# Interface edits in an antibody Fv designed against WhiB

Target, the transcriptional regulator WhiB: MFTEELRVRDPWKQYANCLGVDPDLFFPERGASTKEAKRVCGACVVRSECLEYALANGEKFGIWGGMSERERRRVRRERAEARREASESATA

Starting Fv, with the heavy chain (HC) and light chain (LC) each numbered sequentially: VH: QVQLVQSGAEVQKPGASVKVSCKASGYTSTSYLINWVRQATGQGLEWMGWMRLDEDITGYAQKFQGRVTLTRNTSISTAYMELTSLRSEDTAVYYCATPHLSNPESGGAFGYWGQGTLVTVSS VL: DIQLTQSPSSLSASVGDSVTITCRASQGINKYLAWYQQRPGKVPEVLIYATSNLQSGVPSRFSGSGSGTDFTLTISSLQPEDVATYYCQKNHGASFTFGQGTRLEIK

Backbone model:
């Protein structure tokens, strides 16, 4: 859940579709379904901002921007590889 | 400028299916949230469900669960709504609509609407 | 899915009048309610979002209030162009339900 102080720093947070939903839905126990959490995130107009926030801050747990921690680790890995390849091409 | 352009009017018999398309243009992001809403003549708006153009994930209204299927073709920025086992009460104008993506302050309110597609189910 | 019930279903009023339309949710929806205007033959347009915030370009004679389960749209100083059907909508969480609509006529 986001507060008014977070609203000033990250104004997108006040528009998140998960506000008012039980926060435990987004921190499922191991083996529990993530389907409902992903549906709430799927209908969120600021889903991209939420995901980028979680990636930038290294959030380890929970569903952020519709992605589990494993999915976010994969995204980080893929982006790091793409940056490396683009940098090598530009210096050539 | 976001534009939503829908396929043309359809006439179907009871028991058949219909598939309406909604092409999004004027926006380069693949993060579209497309909602489907119908309106029978002289009646109110009924929300049917949503699908994202950037991911194969959907949500459906309880009333339409099991009869509606939302799909997409990302290469042409098009969402599809298919309604099966048609009945005469399914006669309506079907709209696609999306939140105002440049103004998230609207809290997901539908700022852009397609022109509507009339589907007529007659025996 | 949450149900939204509008009152009245229709109303008739004169230019210059003030009218009130209500929307009741079957469960609390906090402030996540929008109001739409649908003029005859047109697609719906947003008037108000998050209960009380006026959409850009909408005349100030439109206002919204409420919270939880009970919400109100007020149109002050009615104009001829306000002939339309008005809908409330819950637009947060898992479902985006509309009210059944309120038809406004100018007599």
């Amino acid at each position: 859940m986001f507060t008014e102080e977070l609203r000033v720093r990250d104004p997108w947070k006040q528009y998140a579709n998960c506000l008012g939903v039980d926060p435990d839905l987004f921190f499922p126990e191991r083996g529990a379904s993530t389907k409902e959490a992903k549906r709430v995130c799927g209908a969120c107009v600021v889903r991209s901002e939420c995901l980028e926030y979680a990636l930038a801050n290294g959030e380890k747990f929970g569903i952020w921007g519709g992605m589990s921690e494993r999915e976010r680790r994969r995204v980080r890995r893929e982006r790091a590889e793409a940056r490396r390849e683009a940098s090598e091409s530009a210096t050539a | 400028q976001v534009q939503l352009v829908q396929s043309g009017a359809e006439v179907q018999k009871p028991g058949a299916s219909v598939k309406v398309s909604c092409k999004a243009s004027g926006y380069t992001s693949t993060s579209y949230l497309i909602n489907w809403v119908r309106q029978a003549t002289g009646q109110g708006l009924e929300w049917m469900g949503w699908m994202r153009l950037d991911e194969d994930i959907t949500g459906y209204a309880q009333k339409f669960q099991g009869r509606v299927t939302l799909t997409r073709n990302t290469s042409i920025s098009t969402a599809y709504m298919e309604l099966t086992s048609l009945r005469s009460e399914d006669t309506a104008v079907y709209y696609c609509a999306t939140p105002h993506l440049s103004n998230p302050e609207s809290g997901g309110a539908f700022g852009y609407w397609g022109q509507g597609t009339l589907v007529t189910v007659s025996s | 899915d949450i149900q939204l019930t509008q009152s009245p279903s229709s109303l008739s009023a004169s230019v210059g009048d003030s009218v009130t339309i209500t929307c009741r949710a079957s469960q609390g929806i906090n402030k996540y309610l929008a109001w739409y205007q649908q003029r005859p033959g047109k697609v719906p347009e947003v008037l108000i979002y998050a209960t009380s915030n006026l959409q850009s370009g909408v005349p100030s004679r439109f206002s919204g209030s409420g919270s939880g389960t009970d919400f109100t749209l007020t149109i002050s100083s009615l104009q001829p162009e306000d002939v339309a059907t008005y809908y409330c909508q819950k637009n947060h969480g898992a479902s985006f339900t509309f009210g059944q609509g309120t038809r406004l006529e100018i007599k």

All structures and outcomes were computational predictions, with nothing measured in the laboratory.

## 1. HC Thr58→Val

Introducing HC Thr58→Val left the predicted affinity about the same. In CDR-H2, threonine and valine both only grazed target Arg39, suggesting that the threonine hydroxyl contributed little. The starting design remained the baseline, the best design so far.

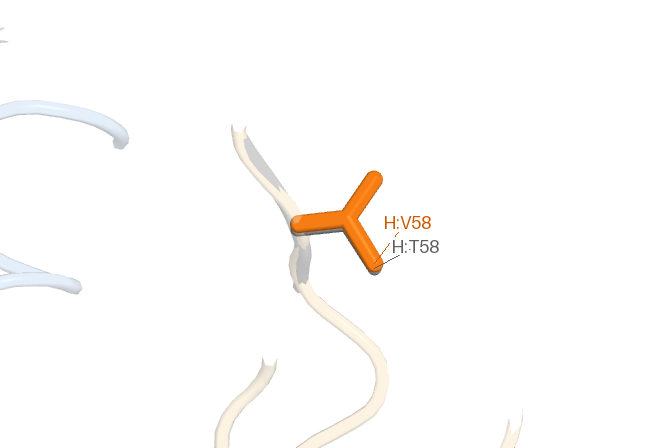
HC Thr58→Val, with no target residue near enough to draw; close-ups show old side chains in gray, new ones in orange and target residues in blue. The close-ups each come from a single predicted structure, whose polar contacts are dashed; only those that persist from model to model count as bonds in the text.

## 2. LC Ile29→Ser/His92→Phe

Our model estimated that LC Ile29→Ser/His92→Phe boosted binding. In CDR-L3, His92 had hydrogen-bonded to the backbone of target Ala16 and Asn17 and rested against Asn17 and Leu19. LC Phe92 instead covered Gly20 and Val21 of the target, a loop surface plausibly suited to a nonpolar ring. In CDR-L1, Ser29 brushed target Leu19, whereas Ile29 had made no consistent contact.

Elsewhere, the HC Thr58 backbone gained a hydrogen bond to target Arg39, and LC Ala94 settled against target Arg39 and Val40. Neither edit could be credited alone, and both entered the baseline.

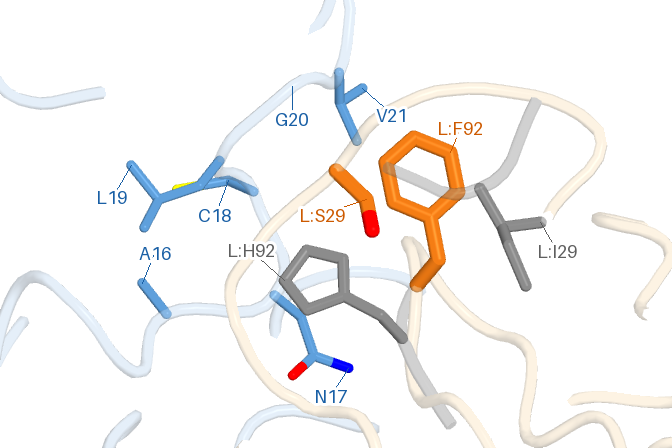
LC Ile29→Ser/His92→Phe with target residues Ala16 through Val21.

## 3. HC Ile57→Phe

Against the target, the HC Ile57→Phe form was predicted to perform worse than the baseline. This CDR-H2 residue kept its contact with target Lys38 and added Gly42, while HC Arg52 gained a hydrogen bond to the target Cys44 backbone. However, the bond from HC Thr58 to target Arg39 disappeared, as did the packing of HC Leu101 against target Val45 and LC Asn30 against target Leu19. The bulkier ring may have shifted how the Fv sat, and Ile57 was retained.

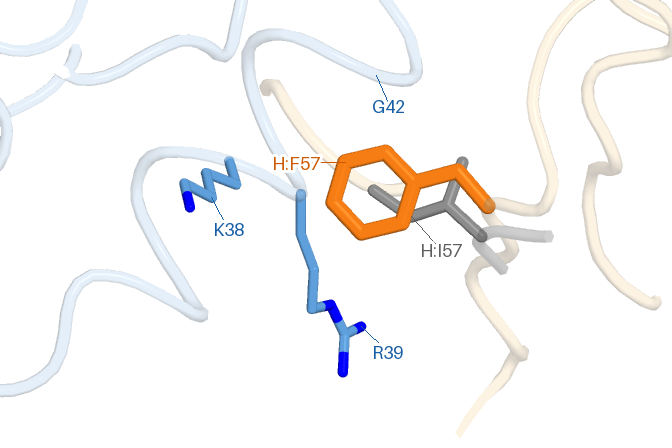
HC Ile57→Phe with target Lys38, Arg39 and Gly42.

## 4. HC Arg52→Glu/Glu105→Asp

Introducing HC Arg52→Glu/Glu105→Asp sharply lowered the predicted affinity. Arg52 in CDR-H2 had hydrogen-bonded to the target Gly42 backbone and lain against target Gly42 and Arg47, despite the latter's like charge. Glu105 in CDR-H3 had contacted target Tyr15. The variant could not be placed reliably, so its contacts were unknown. Glutamate would remove the repulsion but could not donate arginine's hydrogen bond, and aspartate would shorten the CDR-H3 side chain. Either might have mattered, and neither was kept.

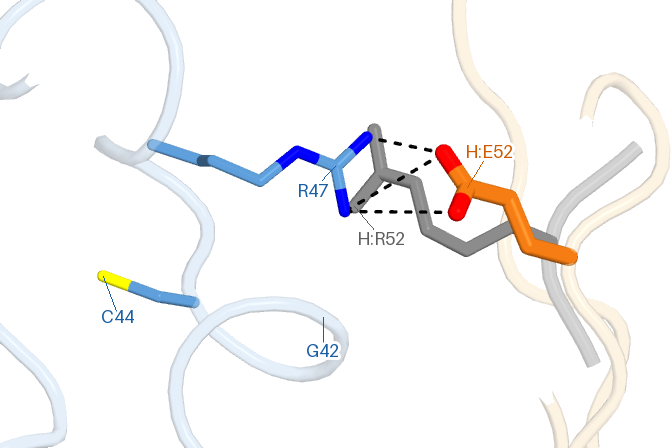
HC Arg52→Glu with target Gly42, Cys44 and Arg47.

## 5. HC Ile57→Ser

Our model estimated that HC Ile57→Ser diminished binding. Isoleucine had leaned on target Lys38, and the serine variant gave no dependable structure of the complex. Together with the phenylalanine result, this suggested that a medium-sized aliphatic group suited the site, perhaps by meeting the hydrocarbon part of the lysine. The baseline was unchanged.

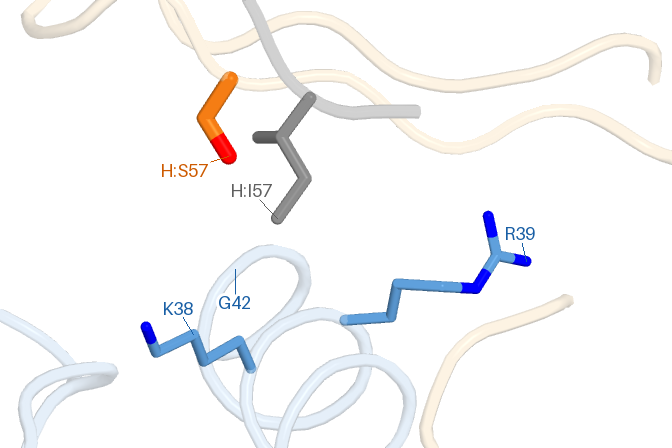
HC Ile57→Ser with target Lys38, Arg39 and Gly42.

## 6. LC Phe96→Leu

The LC Phe96→Leu form was predicted to perform on a par with the baseline. Phe96 in CDR-L3 had rested on target Ala43, whereas leucine made no persistent contact. LC Asn30 gained packing against target Tyr15, but HC Leu101 left target Val45 and LC Lys31 lost a hydrogen bond to target Gln14. The contacts did not explain why these losses cost so little. The edit was not adopted.

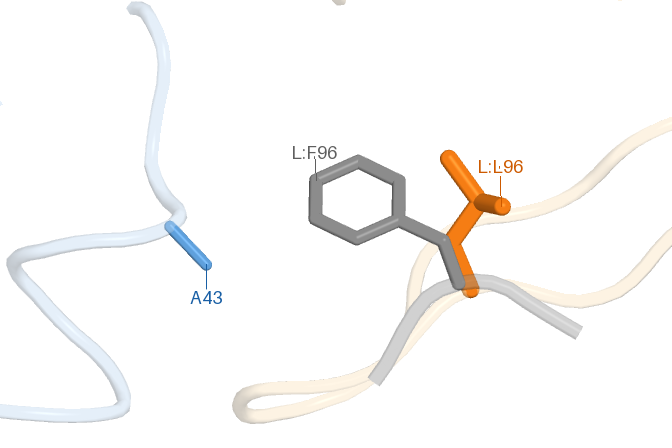
LC Phe96→Leu with target Ala43.

## 7. HC Asp54→Gln/Pro99→Glu

Introducing HC Asp54→Gln/Pro99→Glu greatly lowered the computed affinity. Asp54 in CDR-H2 had formed a salt bridge with target Arg47, and Pro99 in CDR-H3 had sat against target Val45. No trustworthy binding mode emerged for the variant. Removing a charge partner and placing an acid beside a nonpolar residue were both plausible causes, but could not be separated. Both edits were discarded.

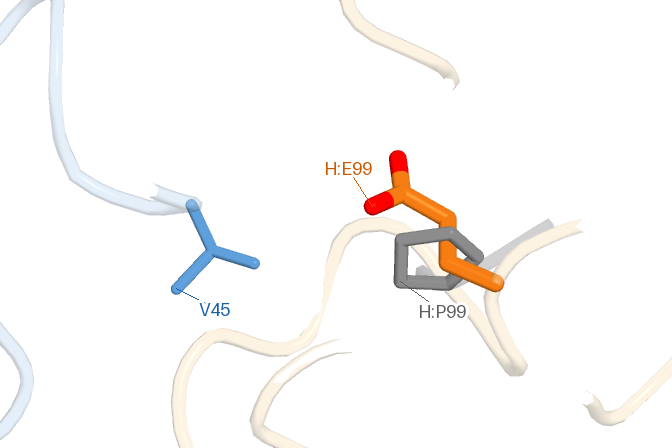
HC Pro99→Glu with target Val45.

## 8. LC Phe96→Met

Our model estimated that LC Phe96→Met did not appreciably change binding. Flexible methionine only skimmed target Ala43, where phenylalanine had packed against it. As with leucine, a nonpolar replacement with less contact appeared tolerable. The baseline kept Phe96.

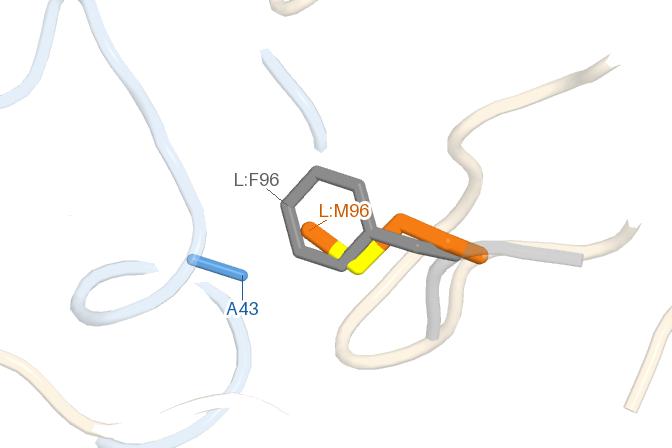
LC Phe96→Met with target Ala43.

## 9. LC Phe92→Asn

Against the target, the modelled LC Phe92→Asn form performed worse than the baseline. Asparagine gave up the packing against target Gly20 and Val21 and found no lasting replacement. HC Thr58 and LC Lys31 lost their hydrogen bonds to target Arg39 and Gln14, respectively, and LC Asn30 no longer lay against target Leu19. This single edit suggested that the ring also helped to hold other contacts in place, and Phe92 was retained.

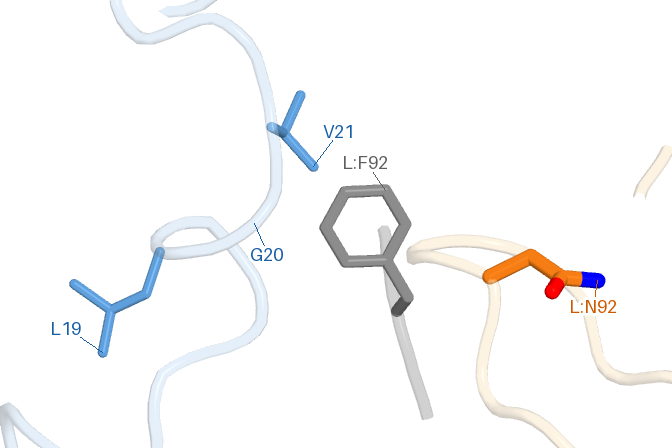
LC Phe92→Asn with target Leu19, Gly20 and Val21.

## 10. LC Tyr32→Ser

Introducing LC Tyr32→Ser raised the predicted affinity. Tyr32 in CDR-L1 had hydrogen-bonded to the target Tyr15 backbone and pressed against target Tyr15 and Val45. Serine kept a hydrogen bond to that backbone without the packing. The contacts alone did not explain the gain, although a smaller side chain may have let the loop sit more comfortably against the target. This variant became the baseline.

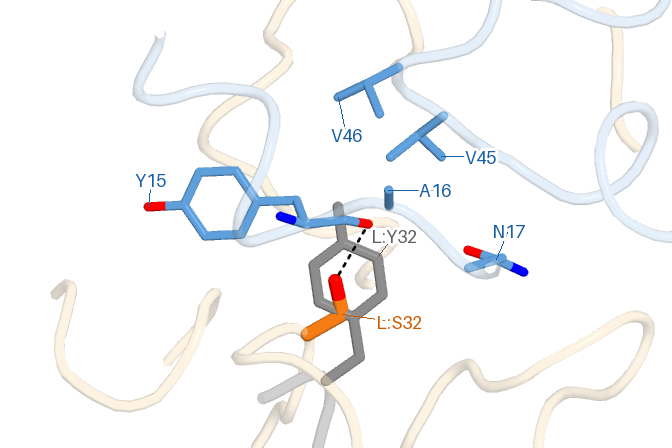
LC Tyr32→Ser with target Tyr15, Ala16, Asn17, Val45 and Val46.

## 11. LC Ser29→Ile/Phe92→His

Our model estimated that LC Ser29→Ile/Phe92→His, which restored two starting residues, diminished binding. LC Ile29 lost the glancing contact with target Leu19, while LC His92 still covered target Gly20 and Val21 and added a hydrogen bond to the Leu19 backbone. HC Pro104 moved from target Glu49 to Val46. LC Asn30 and Lys31 lost their bonds to the backbone of target Ala16 and Gln14, respectively, so poorer seating of CDR-L1 may have outweighed the new bond. The reversion was not kept.

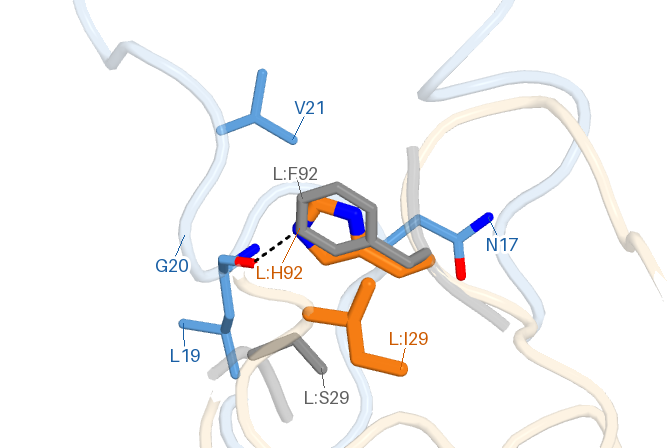
LC Ser29→Ile/Phe92→His with target Asn17, Leu19, Gly20 and Val21.

## 12. LC Phe92→Leu/Phe96→Leu

The LC Phe92→Leu/Phe96→Leu form was predicted to perform worse than the baseline. LC Leu92 exchanged packing against target Gly20 and Val21 for faint contact with Asn17 and Leu19, and LC Leu96 disengaged from target Ala43. Because Leu96 alone had been neutral, albeit on an earlier baseline, position 92 was the likelier cause. Hydrophobicity without a flat ring seemed insufficient there. Neither edit was carried forward.

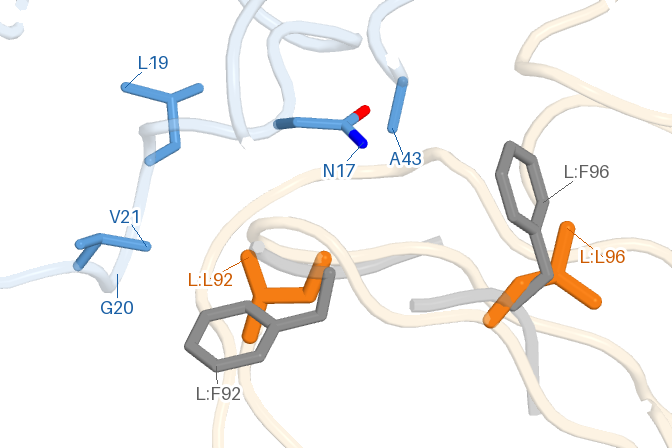
LC Phe92→Leu/Phe96→Leu with target Asn17, Leu19, Gly20, Val21 and Ala43.

## 13. HC Asp54→Ser/Gly59→Pro

Introducing HC Asp54→Ser/Gly59→Pro into CDR-H2 lowered the expected affinity. HC Ser54 lost the salt bridge to target Arg47. HC Pro59 made fuller contact with target Arg39 than glycine had, but the adjacent HC Thr58 lost its backbone bond to that residue, possibly because proline constrained the chain. HC Arg52 gained a bond to the target Cys44 backbone, and HC Pro104 left target Glu49. Either edit could have been responsible, and the baseline stood.

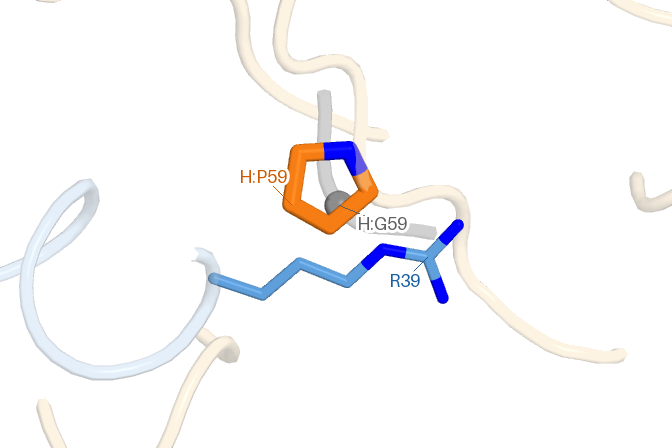
HC Gly59→Pro with target Arg39.

## 14. HC Thr58→Ser

Our model estimated that HC Thr58→Ser left binding essentially unchanged. Both residues hydrogen-bonded to target Arg39 through their own backbone. As the earlier valine variant had also suggested, the choice among these small side chains mattered little. Thr58 stayed in the baseline.

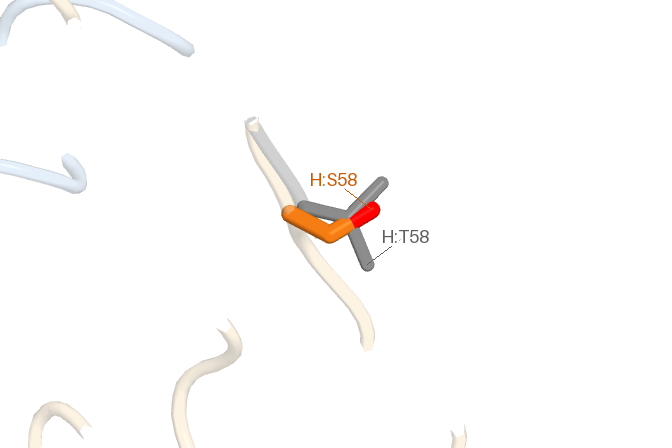
HC Thr58→Ser, with no target residue near enough to draw.

## 15. HC Glu55→Gln

Against the target, the HC Glu55→Gln form was predicted to perform far worse than the baseline. Glu55 in CDR-H2 had joined HC Asp54 in forming salt bridges with target Arg47, and the variant's position on the target was uncertain. Glutamine preserves the size of glutamate while removing its charge, so the result pointed to the charge as the important feature. The edit was rejected.

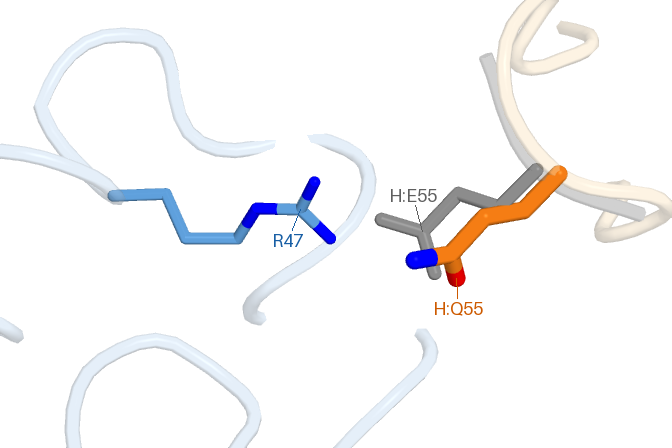
HC Glu55→Gln with target Arg47, the variant superimposed on the earlier design's pose.

## 16. HC Arg52→Trp

Introducing HC Arg52→Trp lowered the predicted affinity by a large margin. Tryptophan kept a hydrogen bond to the target Gly42 backbone and contact with target Arg47, and it removed the charge repulsion, but it no longer packed against Gly42. These modest changes did not account for the size of the drop. Arginine may have fitted the space better or helped to organize the neighbouring CDR-H2 acids, and it was retained.

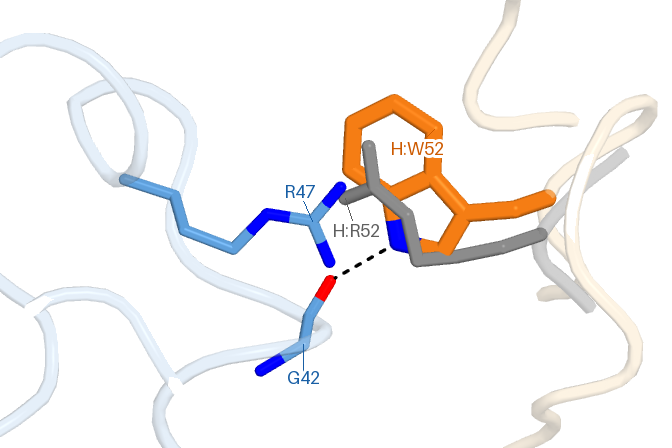
HC Arg52→Trp with target Gly42 and Arg47.

## 17. HC Trp50→Ile

Our model estimated that HC Trp50→Ile strongly diminished binding. Trp50 in CDR-H2 had spanned Arg39, Gly42 and Ala43 on a target helix. Isoleucine held no stable contact, and the Fv adopted a different pose. Glycine and alanine leave a shallow helix face that a broad ring can cover, so tryptophan probably served as an anchor. The baseline was unchanged.

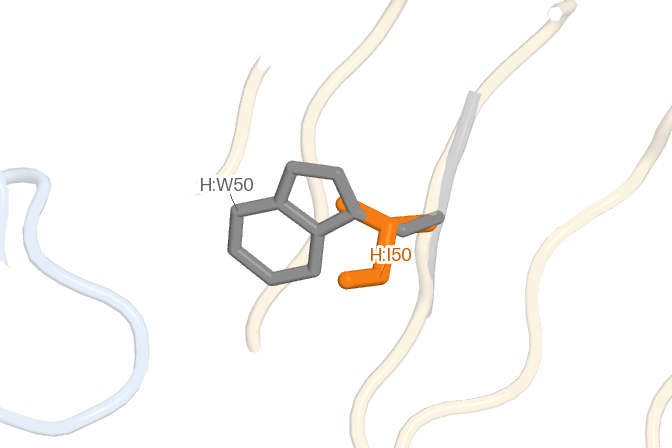
HC Trp50→Ile, with the old binder superimposed on the new pose and no target residue near enough to draw.

## 18. LC Phe96→Trp

Against the target, the LC Phe96→Trp form was predicted to perform better than the baseline. Both rings rested on target Ala43, so no new partner explained the gain. The larger indole may have filled the space beside this small residue more completely than phenylalanine, leucine or methionine. The edit was carried forward.

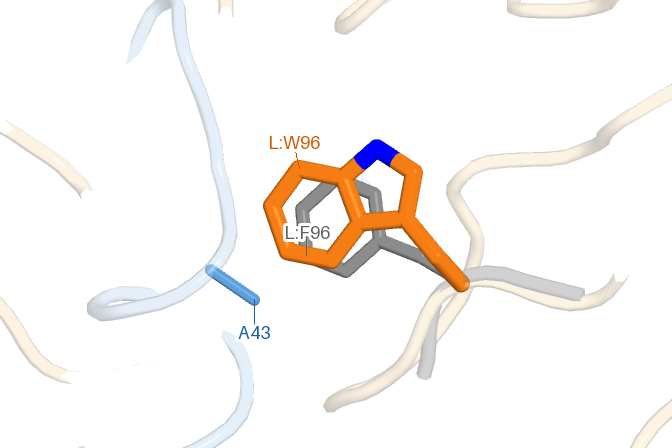
LC Phe96→Trp with target Ala43.

## Final design and target preferences

The best design overall carried LC Ile29→Ser/Tyr32→Ser/His92→Phe/Phe96→Trp and an unchanged HC. It was predicted to bind far better than the starting design, with moderate confidence in the modelled interface.

Final sequence: VH: QVQLVQSGAEVQKPGASVKVSCKASGYTSTSYLINWVRQATGQGLEWMGWMRLDEDITGYAQKFQGRVTLTRNTSISTAYMELTSLRSEDTAVYYCATPHLSNPESGGAFGYWGQGTLVTVSS VL: DIQLTQSPSSLSASVGDSVTITCRASQGSNKSLAWYQQRPGKVPEVLIYATSNLQSGVPSRFSGSGSGTDFTLTISSLQPEDVATYYCQKNFGASWTFGQGTRLEIK

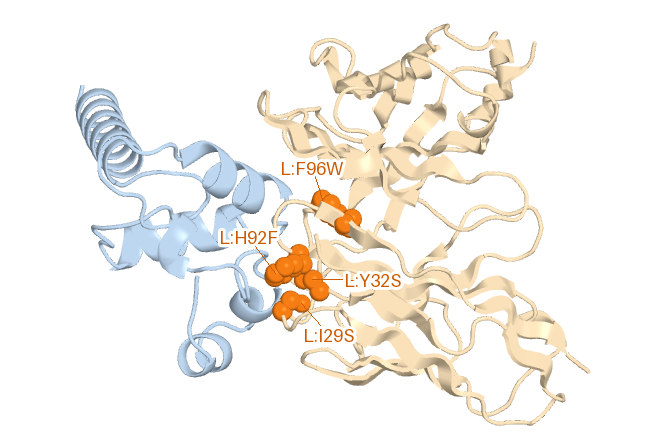
The final complex, with the target in pale blue, the binder in pale orange and side chains that differ from the start as orange spheres.

On the HC, the predictions favored preserving CDR-H2: the broad ring of Trp50 over target Arg39, Gly42 and Ala43, Arg52 at the target Gly42 backbone, and negative charge facing target Arg47. The evidence for that charge was clearest at HC Glu55, since HC Asp54 was only edited alongside other positions. HC position 57 favored isoleucine over a larger aromatic or a small polar residue, although its contact with target Lys38 was not evident in the final model. HC position 58 tolerated conservative edits.

On the LC, the predictions favored phenylalanine at position 92 against target Gly20 and Val21, tryptophan at 96 against target Ala43, and a small hydrogen-bonding residue at 32 beside target Tyr15. The contribution of LC Ser29 was never isolated.

The predictions argued against neutralizing the acids near target Arg47, shrinking HC Trp50 or LC Phe92, and replacing HC Arg52 merely because it lay near a like charge. They also cautioned against edits that added a local contact at the expense of backbone hydrogen bonds elsewhere in the interface.